The target is the bacterial toxin RelG: MPPAYRVVSTSHFARDYRTLIKRNPQVIPLIEAMIEALRQDPYNRTKQHRIKKLKGLKVGEGQWRIALGDYRIRYDIVGREVVLYTCKLRREAYRR

The starting binder is a nanobody (VHH): EVQLVESGGGLVQAGGSLRLSCVASGIPSRIIMMAWYRQPPGNERDWVATIFDGLTVYADSVKGRFTVSRDNAKNTLYLQMNSLEPEDTATYYCWDFNTFIWGQGTLVTVSS

Here is the predicted structure of the unmutated complex.
Amino acid sequence: MPPAYRVVSTSHFARDYRTLIKRNPQVIPLIEAMIEALRQDPYNRTKQHRIKKLKGLKVGEGQWRIALGDYRIRYDIVGREVVLYTCKLRREAYRR
Amino acid sequence: EVQLVESGGGLVQAGGSLRLSCVASGIPSRIIMMAWYRQPPGNERDWVATIFDGLTVYADSVKGRFTVSRDNAKNTLYLQMNSLEPEDTATYYCWDFNTFIWGQGTLVTVSS
Repeated sequence: MPPAYRVVSTSHFARDYRTLIKRNPQVIPLIEAMIEALRQDPYNRTKQHRIKKLKGLKVGEGQWRIALGDYRIRYDIVGREVVLYTCKLRREAYRR
Repeated sequence: EVQLVESGGGLVQAGGSLRLSCVASGIPSRIIMMAWYRQPPGNERDWVATIFDGLTVYADSVKGRFTVSRDNAKNTLYLQMNSLEPEDTATYYCWDFNTFIWGQGTLVTVSS
């Protein structure tokens, strides 16, 4: 099997996740499914995931986005690591 | 190295109780987020319960019947399962958020 990527969360991601699970605990399996997809295929080489690389962003700003249902995770890929930055509802992902 | 070892599964009659344990090693003593999942025979893995820094949350199907808790001194996560039903039959896994490591699982069979 190919080696999985190491997933690392930021404090911002942890705060977002805590907010989401307090609001609706049913999001937990959705968020964790997205994270598992990122462990296996963060570049979306299988084309099985709702993953986009966002234009005009630098590493450190969350250049990538994965979606499942109404939820979005922003992340970067640095070597064999996936760094999670945010975890938000679709409508909240556009907040300044 | 993080390792998770589940135990406590077995055969139980409907209406009965079991307590599952998950012994964790190598997990840092800070904000702790761990969860229980279960995989019924021939089905996908389903979320059961999560503990995060003192907050506990449960799937609707187990609320009021299951209780997750943690003994930090023993680095052990527990799942107390009461009023078991045949639909609770599954392999139960613990999961660690920070490392994304799964345990090997412990089989629970609930007979009618």

The site is a largely helical face of RelG, where hydrophobic side chains such as Phe13, Tyr17, Ile21 and Ile35 lie among charged ones such as Arg18, Lys22 and Glu32, beside a strand bearing Val7. All structures and outcomes here are computed, not measured. Residues are numbered sequentially along each chain, not by an antibody scheme, and every substitution is in the binder.

The first trial, F52Y+F97P, changes phenylalanines in CDR2 and CDR3. Neither has known contacts, because the starting design cannot be placed reliably on RelG. The variant is predicted to bind less avidly than the start. It cannot be placed either, so contacts offer no explanation.

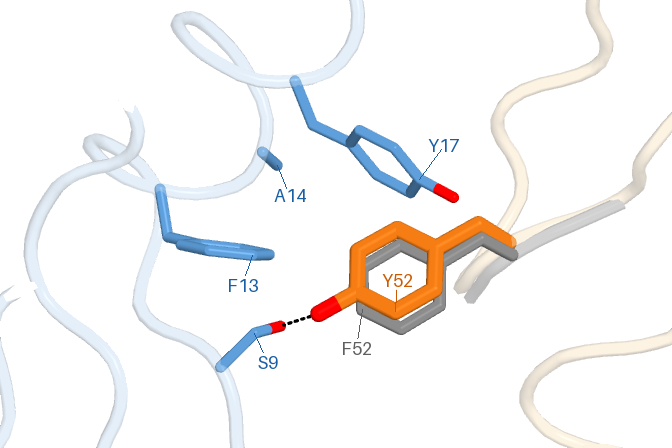
F52Y near target Phe13 and Tyr17, with the old side chain gray, the new one orange and target residues blue. These views use one predicted model apiece and draw its polar contacts as dashes; only those that persist from model to model count as bonds in the text.

F52V+F97I gives the same two phenylalanines branched aliphatic replacements. Modelling places it above the start, making it the best design so far. A defined complex emerges: Val52 rests against target Tyr17, Arg18 and Ile21, and Ile97 also meets Tyr17. Both plausibly suit this hydrophobic stretch of helix, though their contributions cannot be separated.

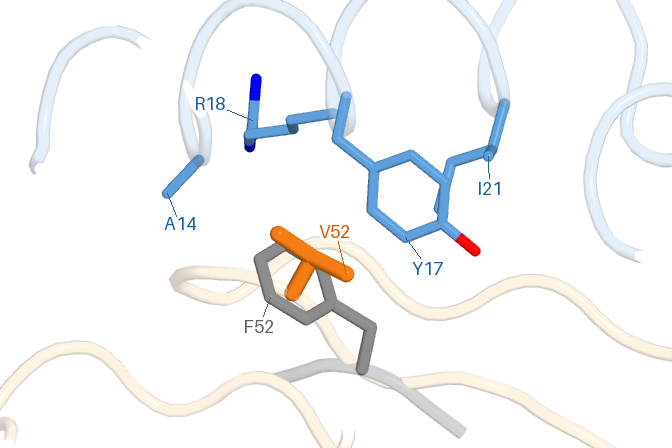
F52V with target Tyr17, Arg18 and Ile21.

V52L+I97W enlarges both residues that touch target Tyr17. This form is predicted to perform worse than the best design so far. Its position becomes uncertain, perhaps because the surrounding interface, as it stands, cannot accommodate the extra bulk.

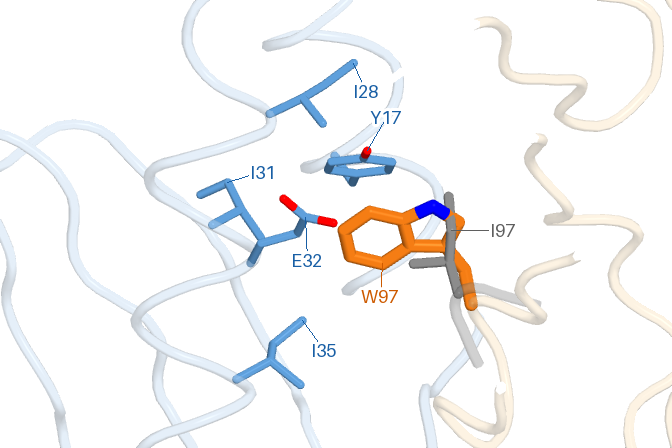
I97W with target Tyr17, Glu32 and Ile35.

I32D+F100S alters Ile32 in CDR1, which has no lasting target contact, and Phe100 in CDR3, which lies against target Ile35 and Arg39. In silico it looks like an upgrade, and both substitutions are kept. Asp32 makes no lasting contact either, while Ser100 touches target Val7 and Arg39 and hydrogen-bonds to Glu36. Binder Trp47, Thr50 and Val57 now engage target Pro29, Glu32 and Ile28, respectively, although binder Ile31 and Met33 give up contacts. A small polar residue at 100 may let the nanobody settle differently.

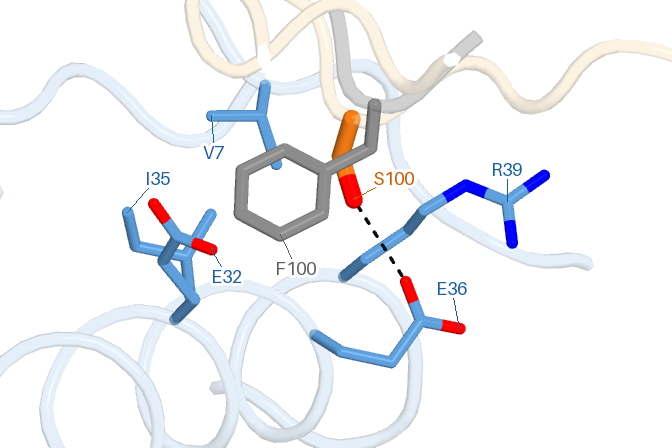
F100S with target Val7, Glu36 and Arg39.

V52G+S100R removes the side chain touching target Tyr17, Arg18 and Ile21, and replaces the serine bonded to target Glu36. The variant is predicted to bind far less avidly than the best design so far. No reliable complex forms. Glycine offers no hydrophobic cover, and arginine brings bulk and positive charge near target Arg39, so either could be responsible.

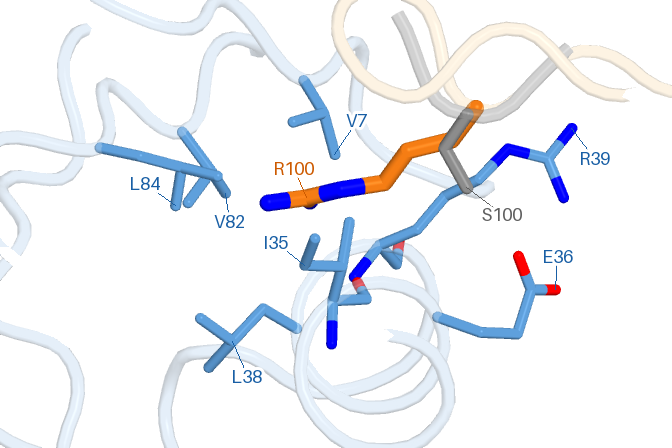
S100R overlaid on the earlier pose, with target Glu36 and Arg39.

P28G+M33Y changes two CDR1 residues: Pro28, which has no persistent contact, and Met33, which touches target Phe13 and Ala14. The prediction falls far below the best design so far. The binding mode is unresolved; glycine may loosen the loop, or the rigid tyrosine ring may not fit where flexible methionine does.

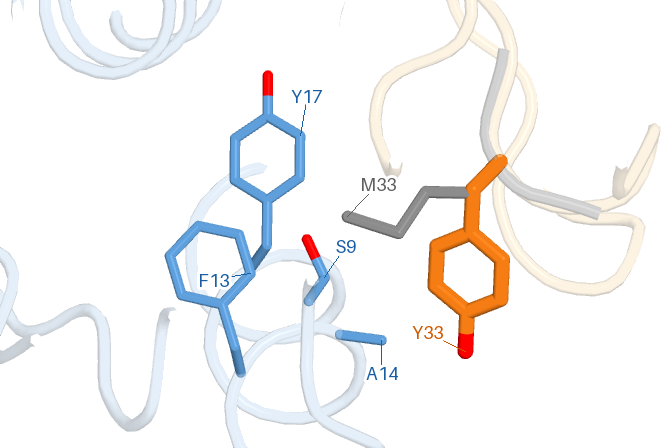
M33Y overlaid on the earlier pose, with target Phe13 and Ala14.

I27D+A35R puts charges in place of Ile27, which does not steadily touch RelG, and Ala35, which grazes target Glu32. This form is expected to perform far worse than the best design so far. The model finds no dependable placement. Arginine might seem a natural partner for Glu32, but an alanine site may have no room for it.

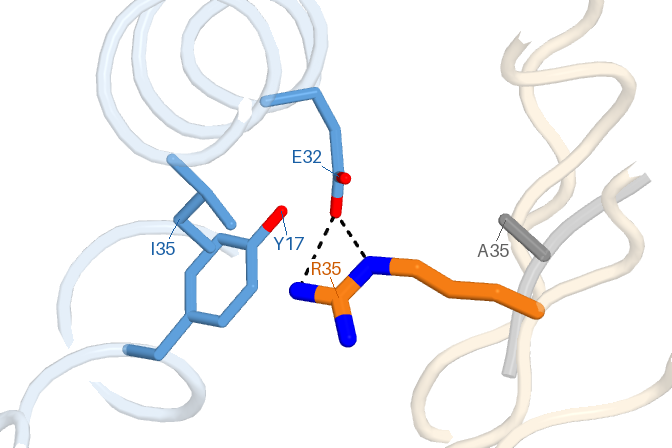
A35R with target Tyr17, Glu32 and Ile35.

M33L+S100F replaces the methionine beside target Phe13 and Ala14 and the serine bonded to target Glu36. Computationally it looks like a downgrade. Leu33 only brushes Ala14, while Phe100 finds target Val7, Ile35 and Leu84 but cannot make serine's hydrogen bond. The contacts that binder Trp47, Thr50 and Val57 gained when Ser100 arrived disappear, suggesting that a ring here costs packing elsewhere.

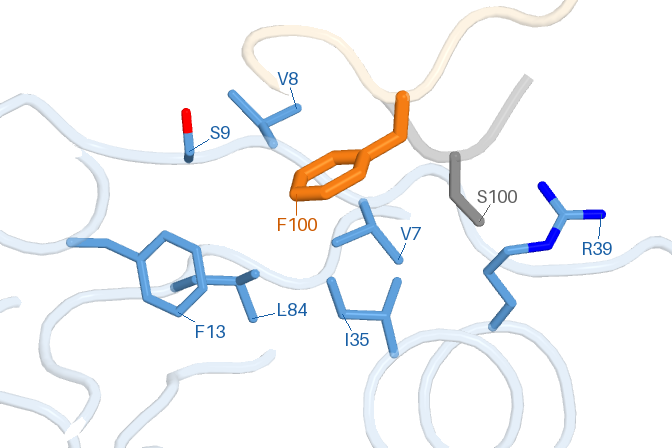
S100F with target Val7, Ile35 and Leu84.

L55Y+T99V changes Leu55 in CDR2, which leans on target Arg18, Ile21 and Lys22, and Thr99 in CDR3, which skims target Val7. The variant is predicted to bind less avidly than the best design so far. The nanobody shifts, leaving Tyr55 on target Pro25 and Val99 without a stable partner. Binder Asp32 gains a salt bridge to target Arg18, and Met33 trades Phe13 for Tyr17 and Arg18. These gains apparently do not repay the packing lost at 55 and at Val52, which leaves target Tyr17 and Arg18.

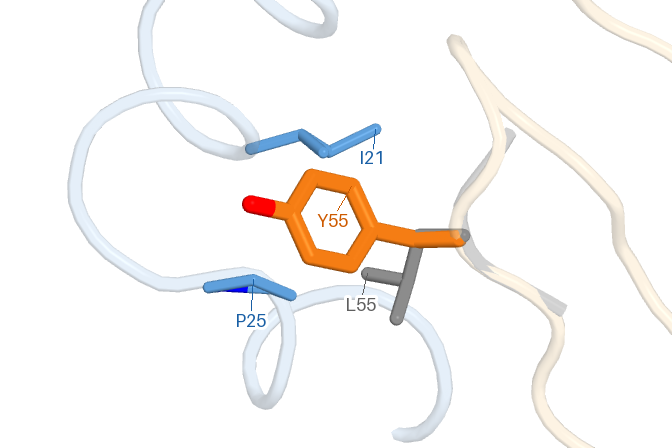
L55Y with target Ile21 and Pro25.

M33L+I97W alters Met33, still against target Phe13 and Ala14, and Ile97, which by now rests on target Glu32. Modelling places it above the best design so far, and both substitutions are carried forward. The nanobody shifts: Trp97 contacts target Ser9, Phe13, Tyr17, Ile35 and Leu84, and its backbone hydrogen-bonds to Ser9. Leu33 meets target Ala14 and Tyr17, and Ser100 bonds to the Ser9 backbone, although binder Thr50 loses its bond to target Glu32. The broad indole ring probably fills a hydrophobic hollow. Each substitution has already appeared in a losing pair, so its value seems to depend on the residues around it.

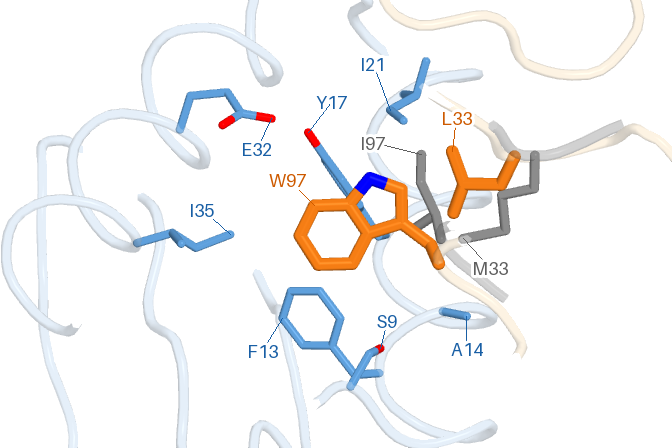
I97W and M33L with target Ser9, Phe13, Tyr17 and Ile35.

V52L+W95F changes Val52, now touching only target Ile21, and Trp95 in CDR3, which grazes target Val7. This form is predicted to perform far better than the best design so far, and replaces it. Leu52 spans target Arg18, Ile21 and Lys22, while Phe95 has no regular contact. Binder Leu33 moves from target Ala14 to Ile21, Val57 reaches target Pro29, and Ser100 settles against target Ser9. Leucine's length likely suits the nonpolar stems of arginine and lysine, though the smaller ring at 95 may help indirectly. Leu52 and Trp97 fared poorly together earlier, but positions 32, 33, 95 and 100 now differ.

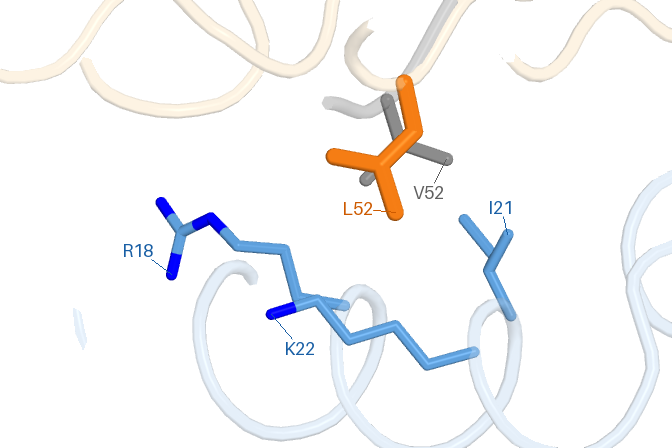
V52L with target Arg18, Ile21 and Lys22.

R30M+L33V replaces CDR1's Arg30, which lies against target Arg18 and near Lys22 despite their like charges, and Leu33, which touches target Tyr17 and Ile21. In silico it looks like a large downgrade. Met30 has no steady partner, whereas Val33 keeps leucine's neighbors and adds target Arg18, and binder Glu44 reaches target Gln40. The contacts do not readily explain so large a drop, though arginine's packing may matter more than its charge suggests.

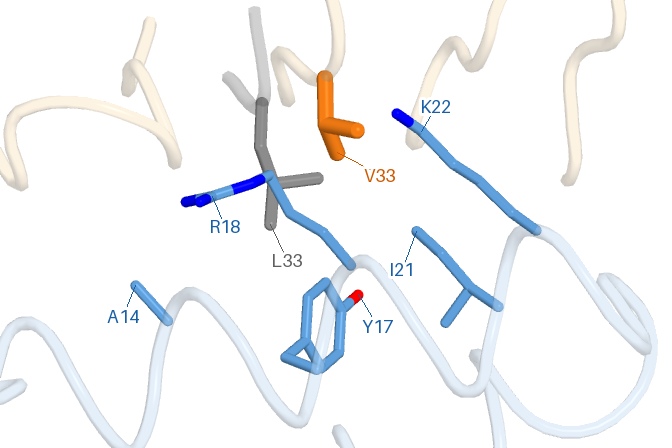
L33V with target Tyr17, Arg18 and Ile21.

L33Y+S100F puts rings in place of the leucine against target Tyr17 and Ile21 and the serine bonded to target Ser9. The variant is expected to bind far less avidly than the best design so far. It has no settled position on RelG. Both rings have featured in earlier losses, consistent with limited room at these positions.

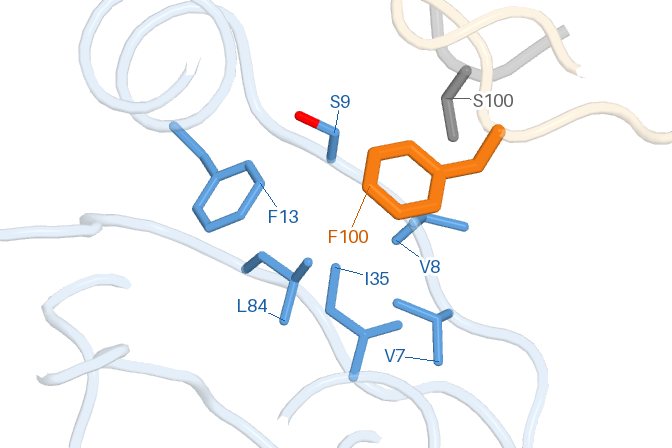
S100F with target Val7, Ser9 and Leu84.

L52Y+W97V changes the leucine across target Arg18, Ile21 and Lys22 and the tryptophan among target Phe13, Tyr17 and Ile35. The prediction lands far below the best design so far. No trustworthy complex emerges. Valine presumably leaves the hollow underfilled, and no design with an aromatic residue at 52 has docked reliably.

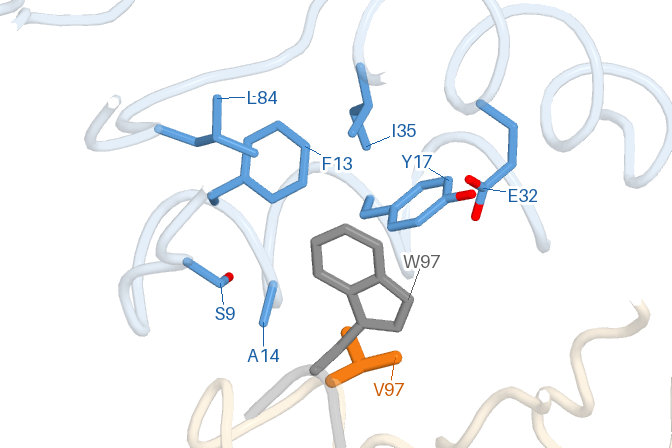
W97V overlaid on the earlier pose, with target Phe13, Tyr17 and Ile35.

R30K+L33S replaces the arginine against target Arg18 and the leucine against target Tyr17 and Ile21. This form is expected to perform far worse than the best design so far. Its placement is uncertain. Serine would remove hydrophobic cover from the helix, and lysine keeps the positive charge without arginine's flat, stackable tip.

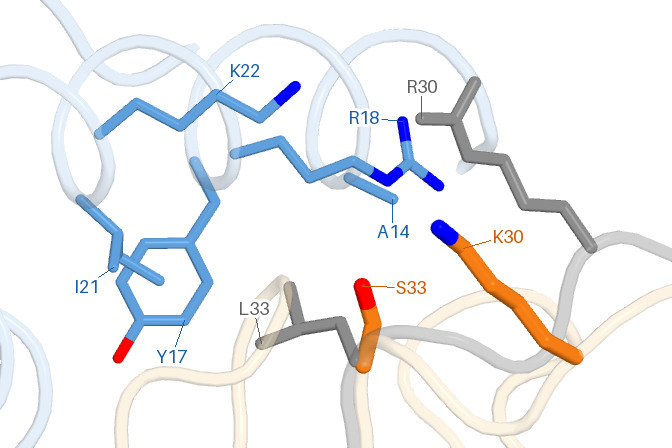
L33S and R30K overlaid on the earlier pose, with target Tyr17, Arg18 and Ile21.

R30S+W97L shrinks Arg30, beside target Arg18, and Trp97, in the hydrophobic hollow. Computationally it looks like a large downgrade. Ser30 has no lasting contact. Leu97 keeps the backbone bond to target Ser9 and still touches Tyr17, but misses Phe13, Ile35 and Leu84. Binder Leu33 also loses target Ile21, while Glu44 picks up target Gln40. The lost hydrophobic packing is a likely cause, though the change at 30 may contribute.

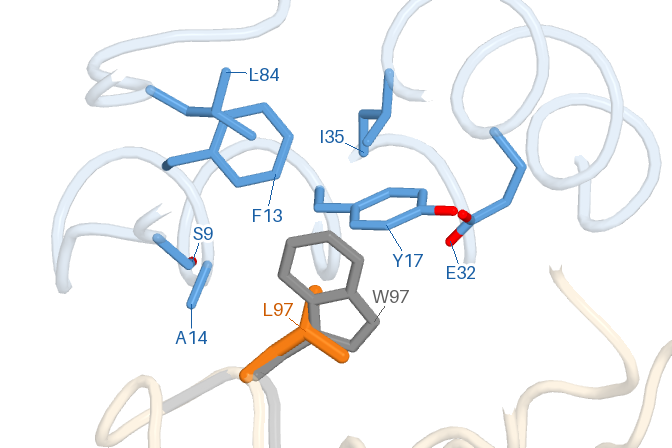
W97L with target Phe13, Tyr17, Ile35 and Leu84.

The best design overall is the one reached with V52L+W95F. It carries I32D+M33L+F52L+W95F+F97W+F100S, has a well-defined modelled interface and is predicted to bind far better than the start: EVQLVESGGGLVQAGGSLRLSCVASGIPSRIDLMAWYRQPPGNERDWVATILDGLTVYADSVKGRFTVSRDNAKNTLYLQMNSLEPEDTATYYCFDWNTSIWGQGTLVTVSS

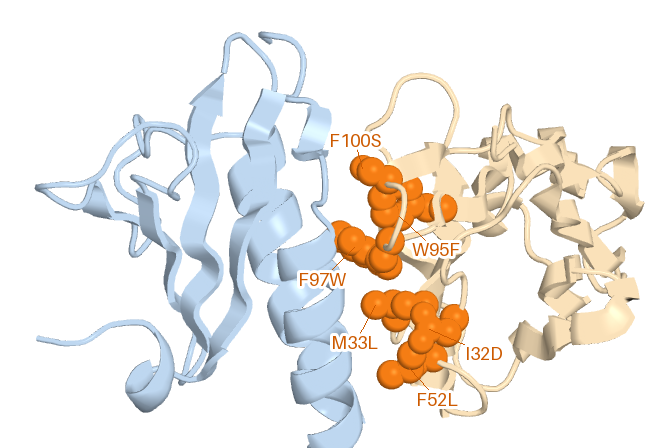
The final complex, with RelG pale blue, the nanobody pale orange and side chains that differ from the start as orange spheres.

Against RelG, the predictions favor a large aromatic anchor at binder position 97, where tryptophan reaches target Phe13, Tyr17, Ile35 and Leu84. They favor leucines at 33 and 52 to cover the helix from target Tyr17 to Lys22, and a small hydrogen-bonding serine at 100 beside target Ser9. Binder Trp47, Thr50, Leu55 and Val57 extend the packing over target Pro25, Ile28 and Pro29. Polar contacts complete the interface: binder Asp32 forms a salt bridge and Asn98 a hydrogen bond with target Arg18, and framework Tyr37 hydrogen-bonds to target Glu32. Binder Arg30 appears worth keeping despite its positive neighbors.

The predictions disfavor aromatic rings at 33, 52 and 100, arginine at 35 or 100, glycine at 52, and shrinking Leu33 or Trp97 in the final interface. Because every trial changes a pair of residues, these preferences are inferences, and a substitution that loses in one setting can merit another try in a different one.